Scientist: The target is a DUF2922 domain-containing protein from Facklamia lactis.

Its sequence: MNPQTVLELQFRDGAGKARKITVKNPSEGLTAPATYEATQAIIGSDLFFSEEGTDLYAEALGARYVTRSKQEIFNAETYQPA

The starting minibinder, 63 residues long: MKKFENMTPEELVEYLLQIVFTTKDREEATDKLQEFRSKFKGSPAAQAFFKKLLEILKKKEEQ

Structure prediction before any mutation:
């Protein structure tokens, strides 16, 4: 299994819709205090609004590592049906 | 390479958090963030945000 891990910071925007920020190749062992402070810094900024003026990151919902994996069952170039 | 003025808000925040959360060497992450800050310039709100990110990097070293 070849996991590819990203960090997701999860938010609700000013209209109540889910938003997320994805960080590729995150450091291991990121803590709740560090990730929480990052979410609060983003929320407290005056930087991130939609074209309609909606606050993109109004409320932090959480932070998580997300890992994708693939398990190949067959490959058409190498699988030979009996 | 994309210029900063063409970044969406989502792309900008992802770029900055890449620096904060992917670079193991705290001093290297600080240097990258400071370099971006000098080129971006930005409003007082942007400068306050950069300061917060730098503070997070300092705490990360201890915790």
């Amino acid at each position: 299994m070849n996991p590819q891990t990203v960090l997701e910071l999860q938010f609700r925007d000013g209209a109540g819709k889910a938003r997320k920020i994805t960080v590729k190749n995150p450091s291991e062992g990121l803590t709740a205090p560090a990730t929480y402070e990052a979410t609060q810094a983003i929320i407290g900024s005056d930087l991130f609004f939609s074209e309609e003026g909606t606050d993109l990151y109004a409320e932090a919902l959480g932070a998580r590592y997300v890992t994708r994996s693939k398990q190949e069952i067959f490959n058409a170039e190498t699988y030979q049906p009996a | 390479m994309k210029k900063f003025e063409n970044m969406t808000p989502e792309e900008l925040v992802e770029y900055l958090l890449q620096i904060v959360f992917t670079t193991k060497d705290r001093e290297e992450a600080t240097d990258k963030l400071q370099e971006f800050r000098s080129k971006f310039k930005g409003s007082p709100a942007a400068q306050a945000f950069f300061k917060k990110l730098l503070e997070i990097l300092k705490k990360k070293e201890e915790q």

Where do they meet?

Colleague: At a largely hydrophobic site between the target's strands and a helix, bordered by loops. The binder covers it with helices 1 and 3. All structures and outcomes here are computed, and none is confirmed by experiment.

Scientist: What does I to Y at binder position 56 do?

Colleague: It is predicted to diminish binding. This helix 3 isoleucine rests against target E37 and A38. Tyrosine keeps both and hydrogen bonds to the backbone of A34, but binder L17 loses target L9 and binder T22 loses target N25, suggesting the ring shifts the fit.

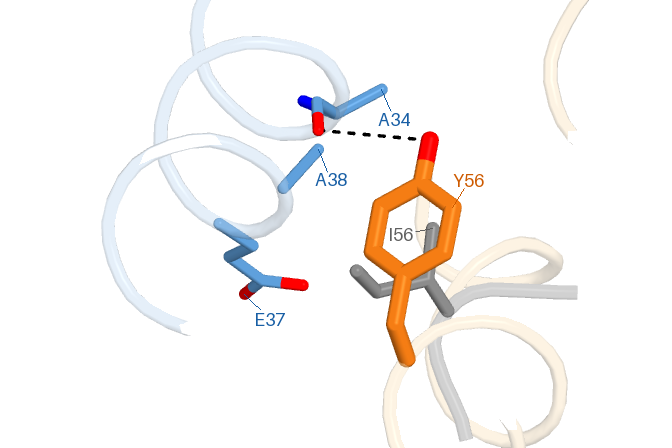
I to Y at position 56 beside target A34, E37 and A38, with the old side chain gray, the new orange and target residues blue. The close-ups each come from a single predicted structure, whose polar contacts are dashed; a bond that most other predictions lack is treated as absent in the text.

Scientist: And L to Q at position 17?

Colleague: The calculation strongly disfavors it. Leucine, in helix 1, nestles among target L9, I21 and I42. With glutamine the binder cannot be placed reliably, probably because burying an amide there is costly.

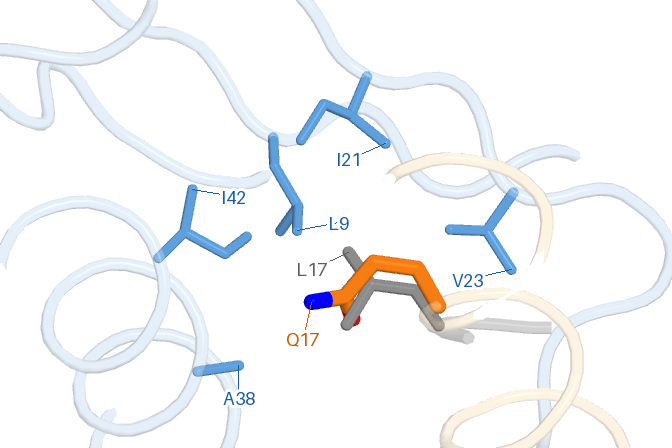
L to Q at position 17, with target L9, I21 and I42.

Scientist: F to Y at position 49?

Colleague: That is expected to hurt badly. From helix 3, phenylalanine contacts target A41, I42, S45, L47 and F48. Tyrosine loses A41, and its hydroxyl may suit this mostly nonpolar pocket poorly.

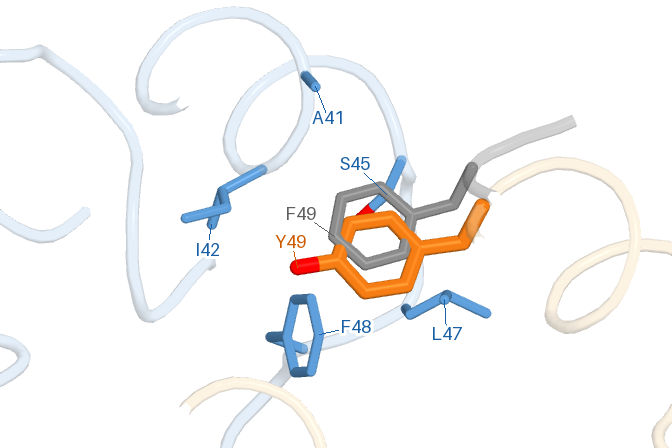
F to Y at position 49, with target A41, I42 and F48.

Scientist: What about F to L there?

Colleague: Predicted binding is about unchanged, so the parent stays. Leucine gives up target I42 but keeps the rest, so a smaller hydrophobic side chain apparently suffices.

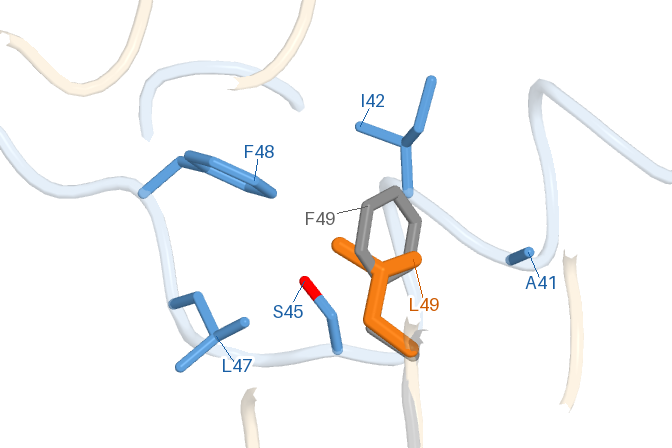
F to L at position 49, with target I42, L47 and F48.

Scientist: L to Y at position 12, with F to W at 21?

Colleague: This design is expected to be a weaker binder. In helix 1, tyrosine retains target F48 and tryptophan adds target L9, while binder L17 loses L9 and I42. Crowding is plausible, though neither edit can be singled out.

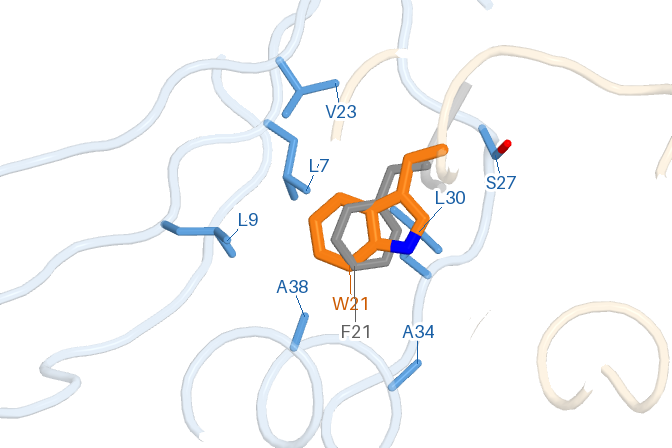
F to W at position 21, with target L7, L9 and L30.

Scientist: T to G at position 22?

Colleague: It is predicted to boost binding greatly, and this design becomes the parent. Threonine, in the loop after helix 1, leans on target N25, whereas glycine only grazes V23 through P26. Contacts don't explain the gain; removing a branched side chain may relieve strain.

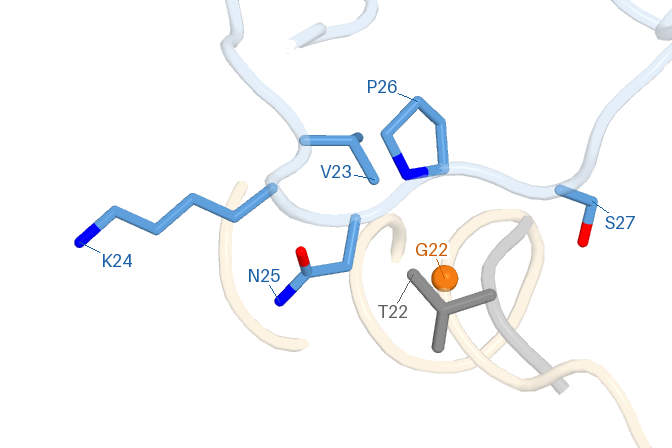
T to G at position 22, with target V23 through S27.

Scientist: G to R at position 22, with T to Q at 23?

Colleague: The pair is computed to be neutral and isn't kept. Arginine meets target V23 and hydrogen bonds to the K24 backbone, but binder Q18 loses its own bond there. Position 23 still skims target S27. Glycine itself seems dispensable.

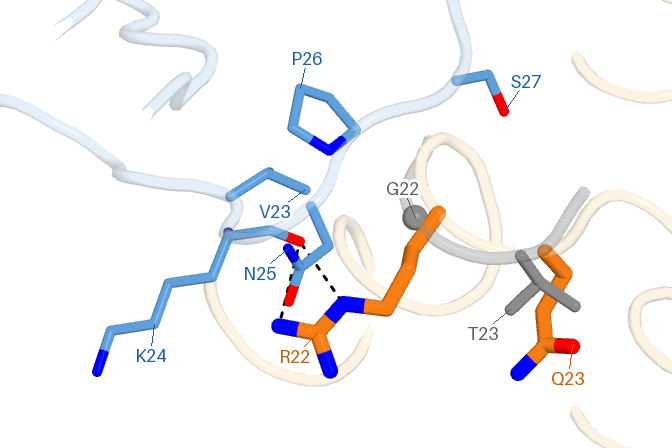
G to R at position 22 and T to Q at 23, with target K24 and S27.

Scientist: L to M at position 53?

Colleague: The calculation disfavors it. This helix 3 leucine has no lasting target contact, and methionine merely brushes A38 and A41. The cost may lie in the binder's own packing.

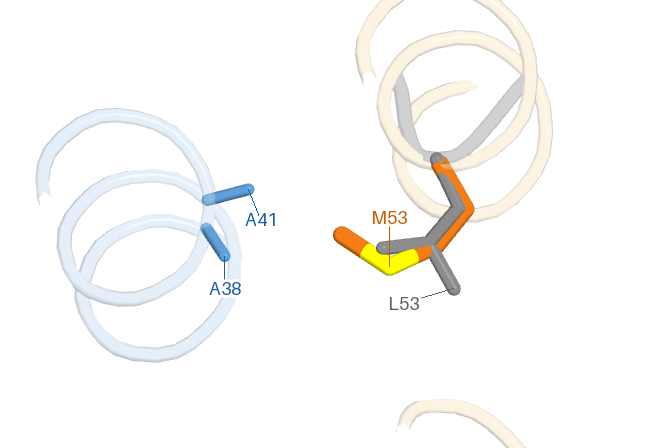
L to M at position 53, with target A38 and A41.

Scientist: E to L at position 10?

Colleague: That is expected to hurt. The helix 1 glutamate forms a salt bridge with target R19 and touches L56. Leucine trades these for target I21, which probably cannot repay the lost charge pairing.

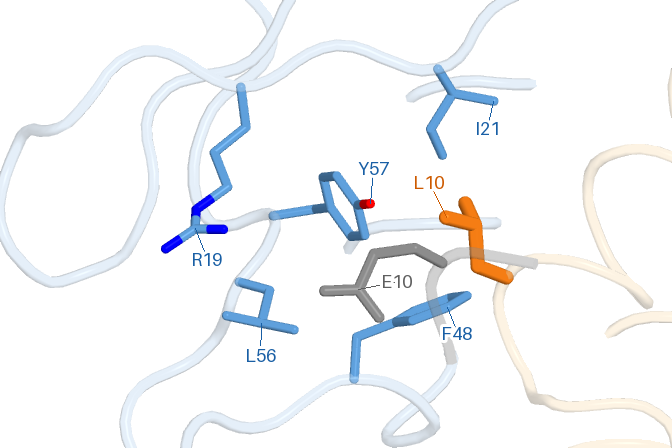
E to L at position 10, with target R19, I21 and L56.

Scientist: L to F at position 17?

Colleague: It is computed to be unfavorable. The ring keeps leucine's partners and adds target A38, but binder P9 loses target F48. Extra bulk may displace helix 1.

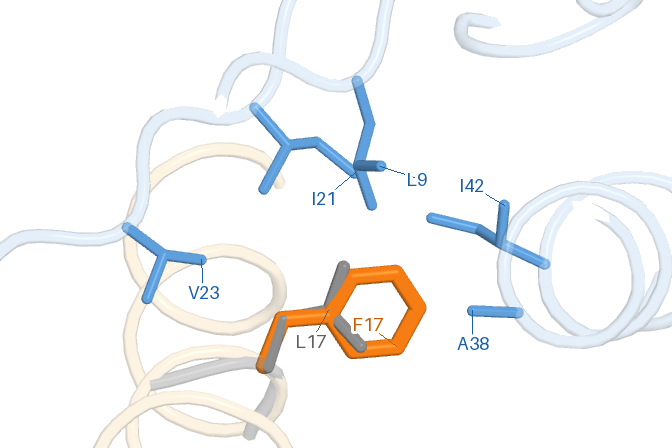
L to F at position 17, with target L9, A38 and I42.

Scientist: Q to D at position 18?

Colleague: Predicted binding holds level, and the parent stays. Glutamine, in helix 1, lies against target V23 and K24 and bonds to the latter's backbone. Aspartate hardly reaches them, so those contacts seem optional.

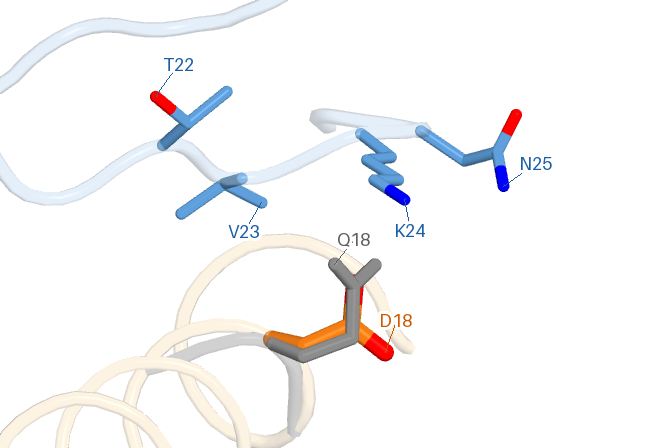
Q to D at position 18, with target V23 and K24.

Scientist: E to R at position 14?

Colleague: The calculation is indifferent, so glutamate remains. Either residue at this helix 1 position only skims target I21 and T22, which may explain why reversing the charge matters little.

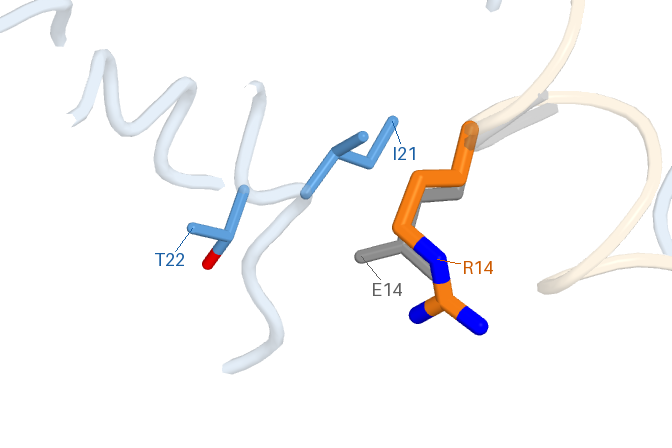
E to R at position 14, with target I21 and T22.

Scientist: L to F at position 17, with A to P at 46?

Colleague: Together they are predicted to diminish binding. Phenylalanine gains target A38 but loses I42, while proline in helix 3 keeps alanine's contact with target L47. Proline evidently fails to rescue the ring.

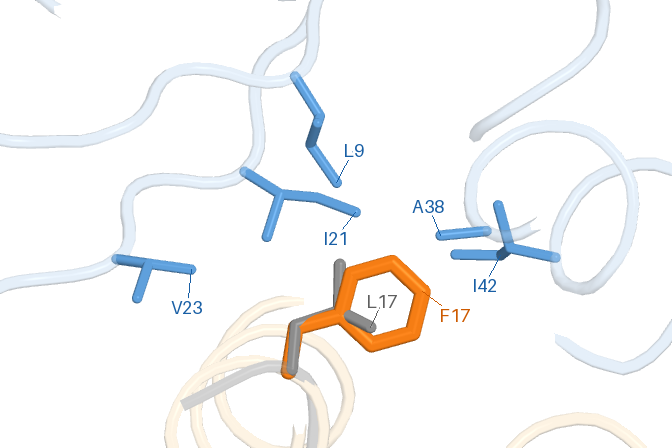
L to F at position 17, with target I21, A38 and I42.

Scientist: T to K at position 23, with A to K at 45?

Colleague: This design is expected to be a stronger binder and becomes the parent. Loop position 23 goes from grazing target S27 to lying along N25, P26 and S27, bonding backbone to backbone with N25. In helix 3, position 45 goes from brushing target S45 and L47 to contacting D46, whose charge may suit lysine. Either edit could be responsible.

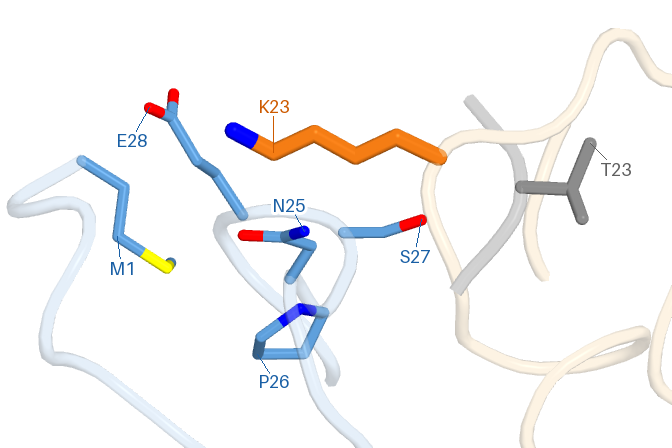
T to K at position 23, with target N25, P26 and S27.

Scientist: P to L at position 9, with V to M at 13?

Colleague: The pair is strongly disfavored by the calculation. Both sit in helix 1 and keep target F48, but position 9 loses target L56 and position 13 loses Y57. Longer side chains may push this end away.

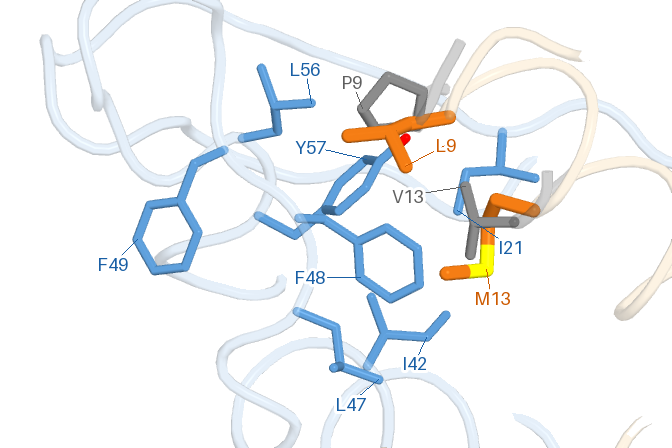
P to L at position 9 and V to M at 13, with target F48, L56 and Y57.

Scientist: And V to M at position 13 alone?

Colleague: It is expected to hurt, though less than the pair. Methionine keeps valine's partners, target I21, I42, F48 and Y57, so the contacts leave this unexplained. Compact valine may simply fit better.

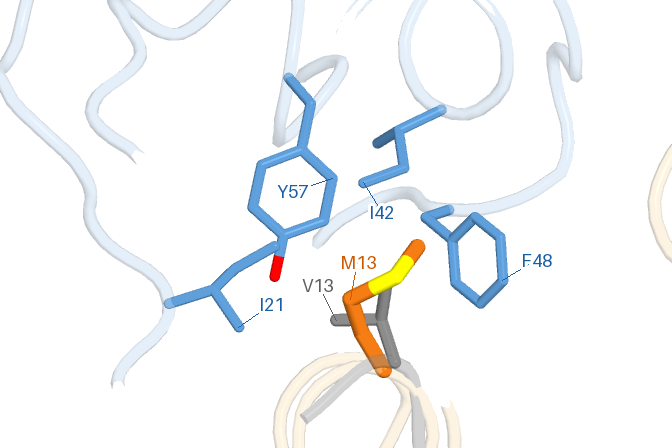
V to M at position 13, with target I21, I42, F48 and Y57.

Scientist: K to M at position 23, with F to D at 49?

Colleague: They are predicted to diminish binding sharply. Methionine loses the backbone bond to target N25. Aspartate bonds to the target's S45 backbone but abandons I42, L47 and F48. Charge in that pocket is a likely cost, though the edits aren't separated.

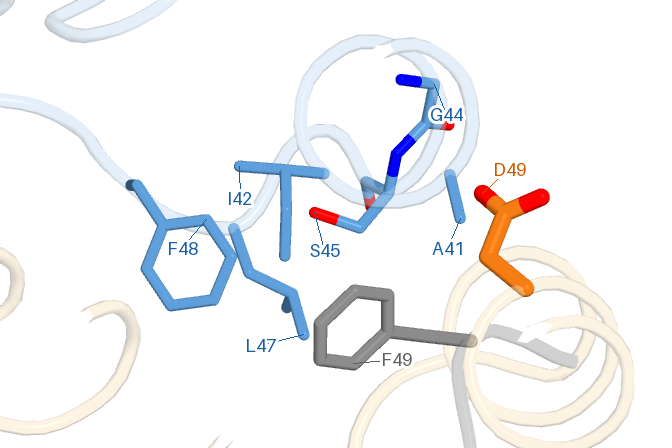
F to D at position 49, with target S45, L47 and F48.

Scientist: E to P at position 14, with F to Y at 21?

Colleague: That is computed to be highly unfavorable. Proline loses the hydrogen bond that glutamate makes to the target's T22 backbone in this parent, and may distort helix 1. Tyrosine bonds to the target's A34 backbone but loses T35. Either could contribute.

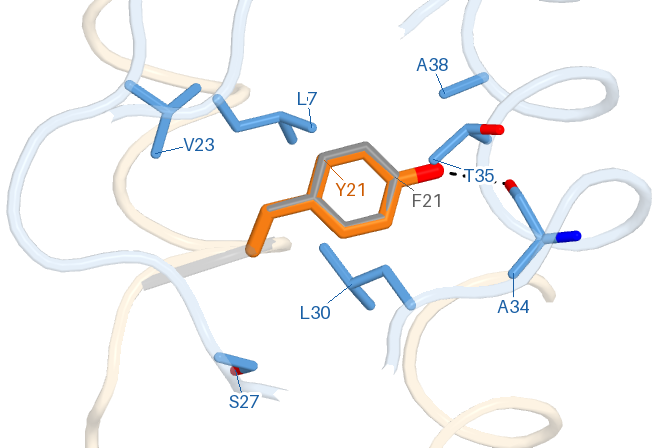
F to Y at position 21, with target L30, A34 and T35.

Scientist: Which design is best overall?

Colleague: The one carrying T to G at position 22, T to K at 23 and A to K at 45. It is expected to be a much stronger binder than the start, with a confidently modelled interface.

Its sequence: MKKFENMTPEELVEYLLQIVFGKKDREEATDKLQEFRSKFKGSPKAQAFFKKLLEILKKKEEQ

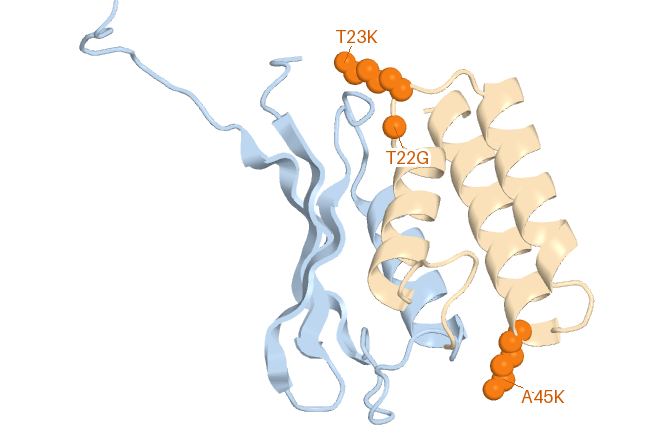
The final complex, with the target pale blue, the binder pale orange and side chains that differ from the start as orange spheres.

Scientist: So what does this target want from a binder?

Colleague: The predictions favor a closely fitted hydrophobic core: on the binder, compact V13, aliphatic L17 and I56, and phenylalanine or leucine at 49. Binder P9 and F21 also carry the interface, though their replacements appear only in paired edits. At the rim, the calculation favors E10 opposite target R19, glycine or perhaps arginine over threonine at 22, and lysines at 23 and 45 together. Positions 14 and 18 tolerate a change of charge.

The predictions argue against polar groups at 17 or 49, extra bulk at 13, 17 or 56, methionine at 53, and giving up the salt bridge at 10.